Mutations in a minibinder designed against a GNAT family acetyltransferase

The target is a GNAT family acetyltransferase, possibly one domain of a larger protein. Its site spans helices, strands and loops, mixing aromatic and aliphatic side chains with charged ones. All complexes here are models, and the binding outcomes are predicted from them rather than measured.

Target sequence: MIQKRKIRKATLDDIANIQNITKITWNQTYEGLIPSEIQDKFIESAYSNENMEKRVRHSLFLVATVNDRVIGFANFFLRESEAILGAMYISPNEQGKGFGSEILAAALEDLKGVSKIYVEVENGNKTGEAFYQAKGFSLLEEYEDDFYGHILKTKRMVLDNSN

Starting binder, 78 residues in three helices: MTKIEFMRDMLEEFIKELFGDEDFSEEEFKKVTAEVFEIVRKIARKNPNGKSFSAAEILAFFKAVIQDYLERKEKRKE

Each design mutates the reference, the best binder so far, and is compared with it. Mutations are always in the binder.

Design 1 is K3W+N49I. In helix 1, K3 grazes target D145, while loop residue N49 hydrogen-bonds to the backbone of target M88. Predicted binding is reduced. W3 finds no steady partner, and I49 lies against target M88 and F131 without the side-chain hydrogen bond, although either mutation could be responsible.

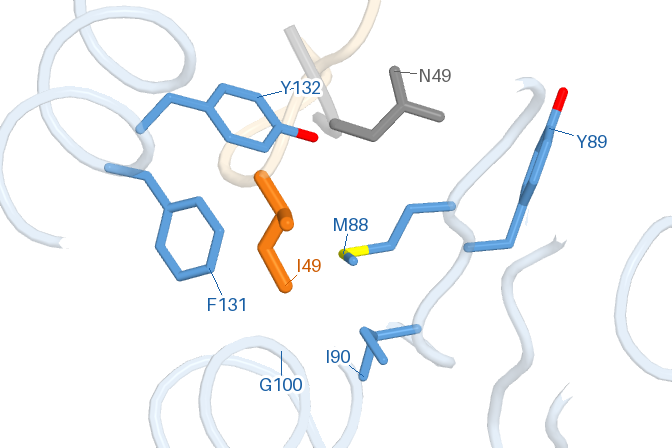
N49I near target M88, F131 and Y132, with the old side chain gray, the new one orange and target residues blue. Only one of the repeated predictions is pictured each time, with dashes for its possible hydrogen bonds; the text counts only contacts that most of the models share.

Design 2, F61W+E71D, alters helix 3, where F61 rests on target W26 and F42 and E71 forms a salt bridge with target K41. The pair reduces predicted binding. D71 keeps the bridge and W61 additionally reaches target I38, so the larger ring may crowd this patch.

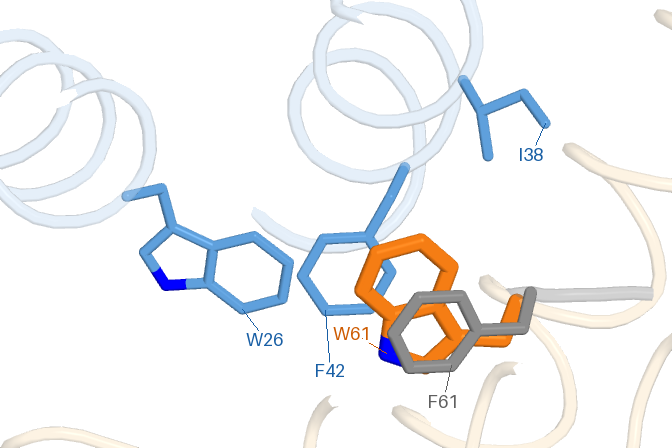
F61W with target W26, I38 and F42.

Design 3 is I43Q+Q67E. I43 in helix 2 contacts target Y30 and I34, and Q67 in helix 3 contacts target K41. Again, predicted binding is reduced. Q43 retains its neighbors and adds target L33, but E67 only brushes K41 despite their opposite charges, which may contribute.

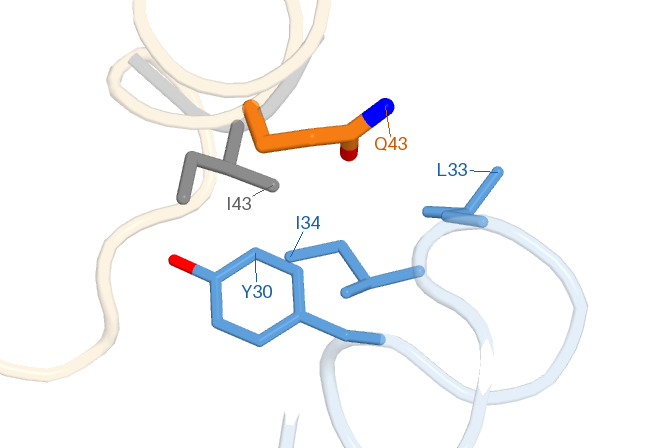
I43Q with target Y30, L33 and I34.

In design 4, F37N+F62L, the original F37 of helix 2 sits against target F147, H150 and L152, and F62 has no steady target partner. Predicted binding is greatly reduced, and no reliable bound arrangement emerges. A small amide probably cannot replace the ring on this largely nonpolar surface, though F62L could also disturb the fold.

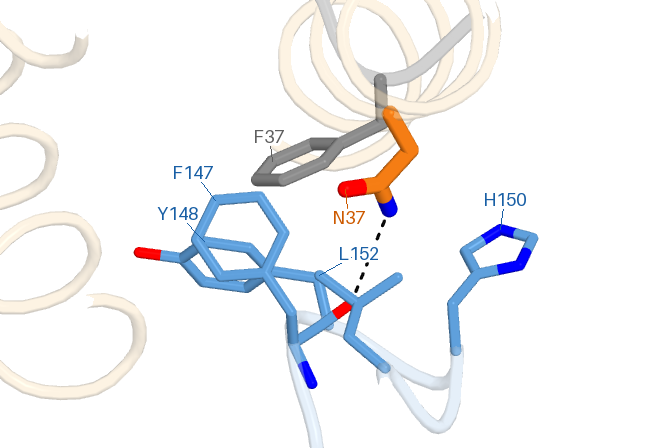
F37N with target F147, H150 and L152.

Design 5, K46A+N49R, replaces a helix 2 lysine lying on target L33 and the asparagine bonded to target M88. Predicted binding is essentially unchanged, so the reference stays. A46 meets target Y30, and R49 lies along target M88 and F131. Since R49 also forgoes the hydrogen bond to M88, that bond appears dispensable.

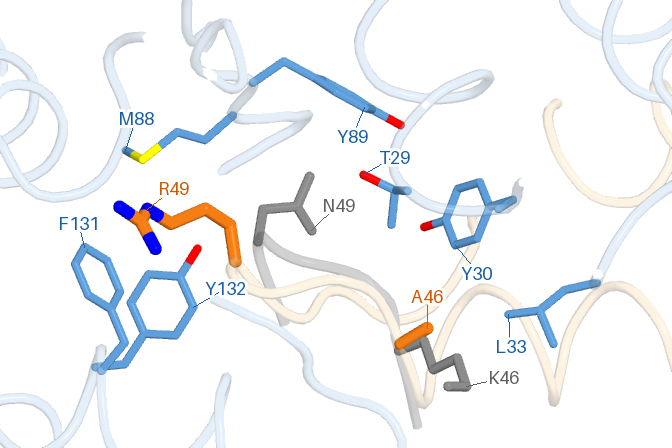
N49R and K46A with target Y30, L33, M88 and F131.

Design 6 is T33I+E57I+A60T. T33 in helix 2 skims target Y148 and H150; in helix 3, E57 and A60 contact target F42, with A60 also reaching A46. The result is reduced predicted binding. I33 engages target F147 and Y148, and both other replacements keep F42, but T60 loses A46. Branched threonine may fit less well than alanine.

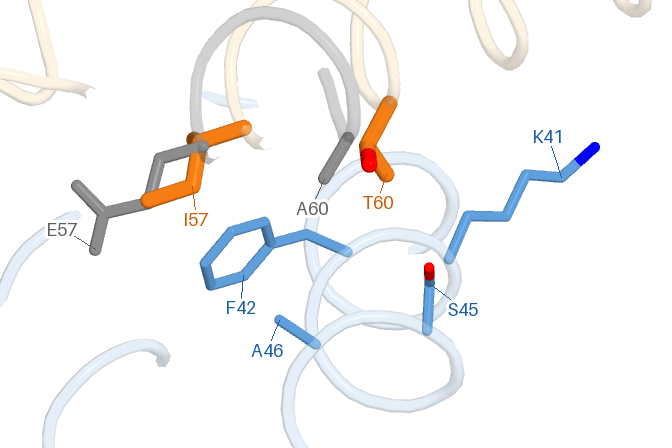
A60T and E57I with target F42 and A46.

Design 7 is F6E+R45T. F6 in helix 1 has no steady target contact, and R45 in helix 2 grazes target G124 and N125. Predicted binding is improved, and this becomes the reference. T45 settles against G124, while E6 stays off the interface. The shorter threonine may suit that target turn, but the mutations' effects are not separated.

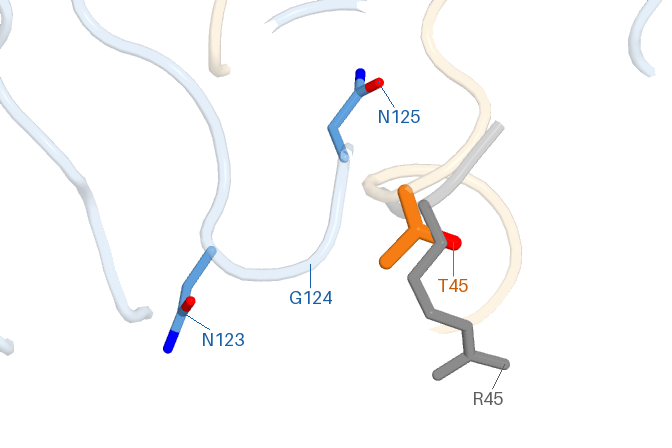
R45T with target N123, G124 and N125.

Design 8 is I4L+G50N+A64Y. I4 lies on target D145, D146 and F147, loop residue G50 lightly touches the region around target E122 and Y132, and A64 meets target K41. Predicted binding is sharply reduced. L4 keeps the same partners, N50 contacts Y132, and Y64 moves to target I38. Enlarging the small residues at 50 and 64 plausibly strains the fit.

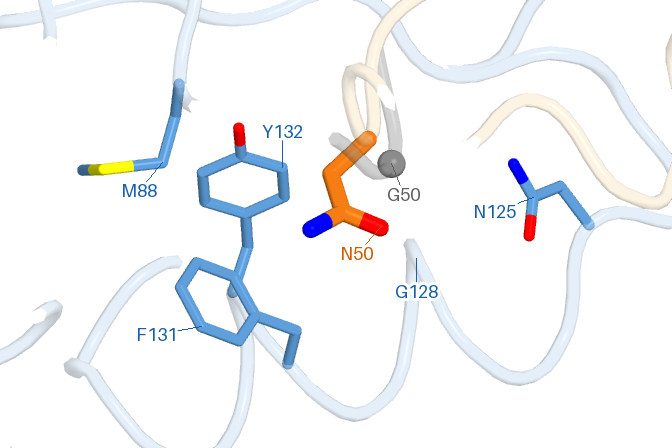
G50N with target M88, N125 and Y132.

Design 9 is T2R+I43E+F61L. T2 grazes target D145, I43 contacts target Y30, L33 and I34, and F61 contacts target W26 and F42. Little changes in predicted binding, and the reference is kept. R2 has no steady partner, E43 hydrogen-bonds to Y30, and L61 retains only F42. The new bond may offset lost nonpolar contact.

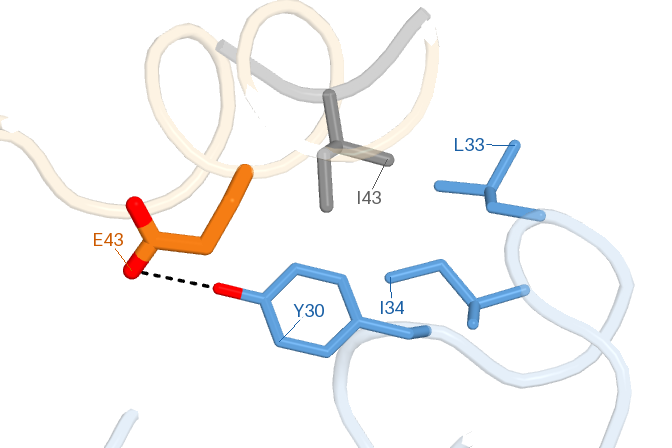
I43E with target Y30, L33 and I34.

Design 10 is A34G+P48K+F61L. A34 in helix 2 skims target H150, loop residue P48 rests on target T25, Y30 and Y89, and F61 meets target W26 and F42. Predicted binding is improved, and all three carry forward. G34 still skims H150, L61 keeps F42, and K48 lightly touches target T127 and G128. Removing proline may let the loop resettle, although no mutation is isolated.

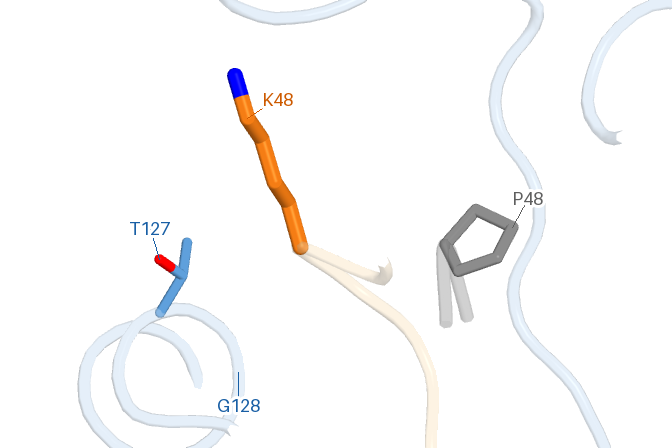
P48K with target T127 and G128, the old binder overlaid on the new pose.

Design 11, K51M+S52T, changes the same loop. K51 contacts target L85 and G86, and S52 hydrogen-bonds to the backbone of target E120. Together they improve predicted binding and give a new reference. M51 now lies among target T25, W26, T29, Y30 and Y89. T52 contacts target L85, A87 and M88, pairs backbones with M88, and hydrogen-bonds to target Y132. The loop has shifted, likely favoring a flexible, uncharged side chain among the rings and a hydroxyl beside Y132.

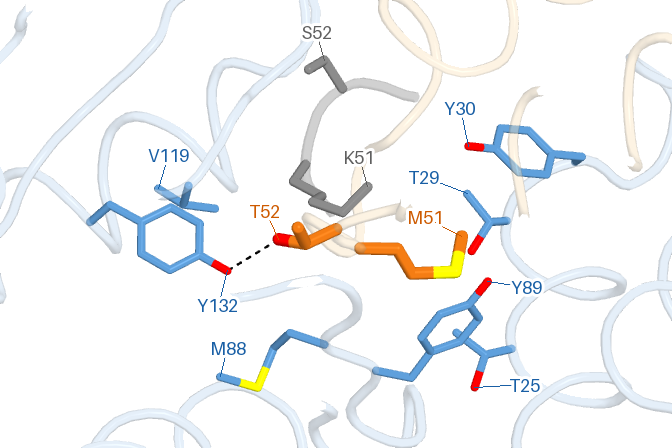
K51M and S52T with target Y30, M88, Y89 and Y132, the old binder overlaid on the new pose.

Design 12 is T33Y+V36F+F53W. T33 and V36 in helix 2 both contact target F147, T33 also meets Y148, and loop residue F53 rests on target W26 and Y89. Predicted binding is reduced. Y33 keeps its partners, but F36 loses steady contact and W53 only grazes the target, suggesting that these larger rings do not fit.

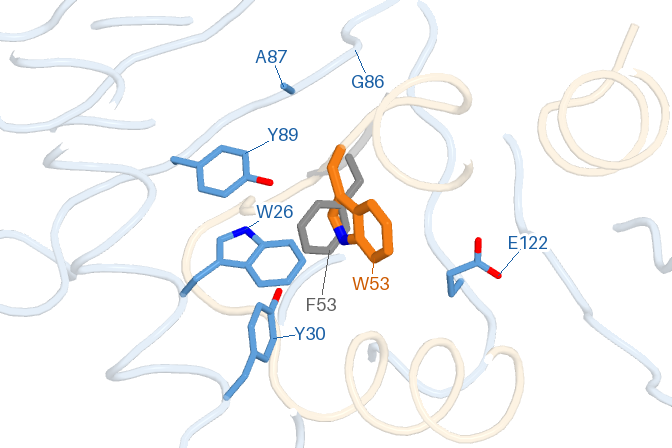
F53W with target W26, Y30 and Y89.

In design 13, V40L+V65Y, V40 of helix 2 initially brushes target L152, and V65 of helix 3 contacts target I38. Predicted binding stays about level, and neither mutation is retained. L40 has no steady partner and Y65 still meets I38, so the added bulk apparently gains little.

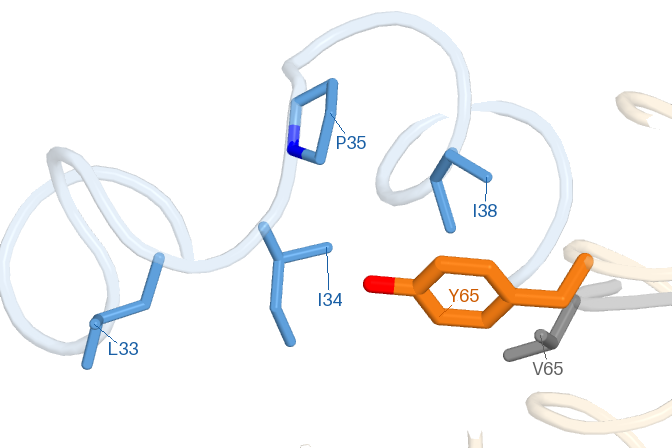
V65Y with target I34, P35 and I38.

Design 14 is T2S+A44I+M51R. T2 hydrogen-bonds to target D145, A44 contacts target E122 and pairs backbones with N125, and M51 occupies the aromatic patch. These mutations reduce predicted binding. S2 keeps its bond, but I44 loses the backbone pairing. R51 hydrogen-bonds to target T25, T29 and Y30 yet leaves W26. Like the earlier lysine, it may be less suited to this patch than methionine.

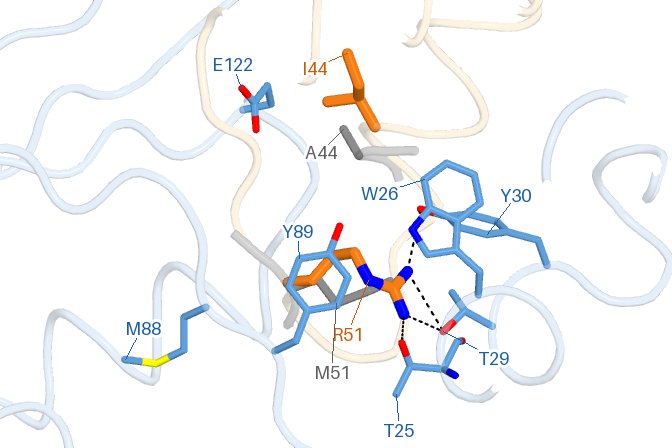
M51R and A44I with target T25, W26, T29, Y30 and E122.

Design 15 is G34T+K46L. G34 skims target H150, and K46 lies on target Y30 and L33. A large reduction in predicted binding follows. T34 hydrogen-bonds to H150 and L46 keeps both partners, so their own contacts do not explain it. Binder contacts with target F147, Y148 and N125 are lost elsewhere, possibly because threonine displaces helix 2.

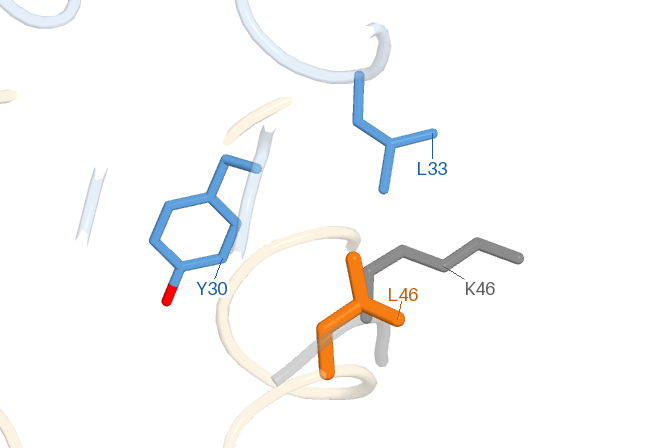
K46L with target Y30 and L33.

Design 16 is N49L+I58N. N49 now hydrogen-bonds to target T29, and I58 in helix 3 grazes target E122. Predicted binding is strongly reduced. L49 moves to target F131, and N58 has no steady partner. As with isoleucine, a nonpolar residue may be unsuitable at 49, though I58N could also weaken the binder's core.

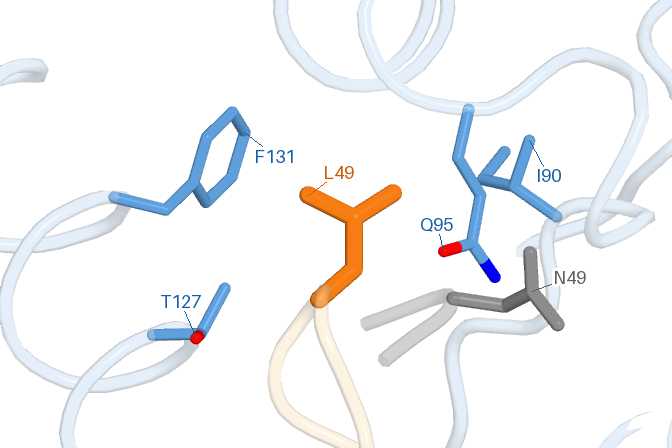
N49L with target T127 and F131, the old binder overlaid on the new pose.

The best binder is design 11, carrying F6E+A34G+R45T+P48K+K51M+S52T+F61L. Its predicted binding is greatly improved over the start, and its interface is modeled with confidence.

Final sequence: MTKIEEMRDMLEEFIKELFGDEDFSEEEFKKVTGEVFEIVRKIATKNKNGMTFSAAEILALFKAVIQDYLERKEKRKE

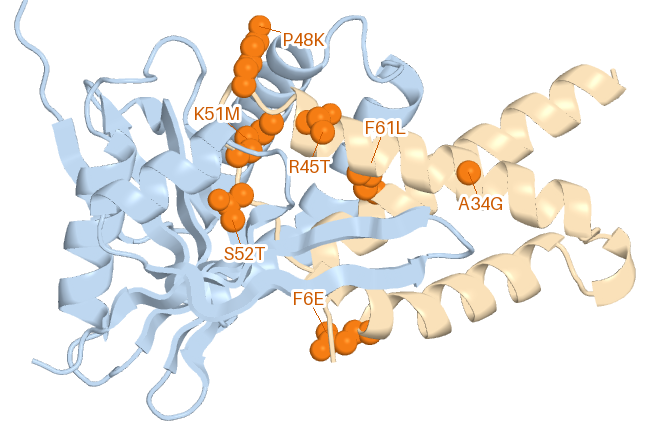
The whole final complex, with the target pale blue, the binder pale orange and side chains that differ from the start as orange spheres.

The predictions favor largely nonpolar cover for the target's aromatic surfaces. Binder I4, L11, T33, V36 and F37 cover the region from target F147 to L152, while binder I43, M51, F53 and L61 surround target W26. Methionine is favored at 51, phenylalanine at 37 and 53, and leucine or phenylalanine at 61. Polar anchors complete the modeled interface: binder T52 bonds to target M88 and Y132, and binder K3, E57 and E71 form salt bridges with target E120, R55 and K41, respectively.

Because mutations came in groups, the cautions are tentative. The predictions favor small residues at binder positions 34, 44, 50, 60 and 64, and a polar one at 49. They disfavor tryptophan at 53 or 61, a positive charge at 51, and asparagine at 37 or 58. Added bulk or extra hydrogen bonds alone do not reliably improve predicted binding.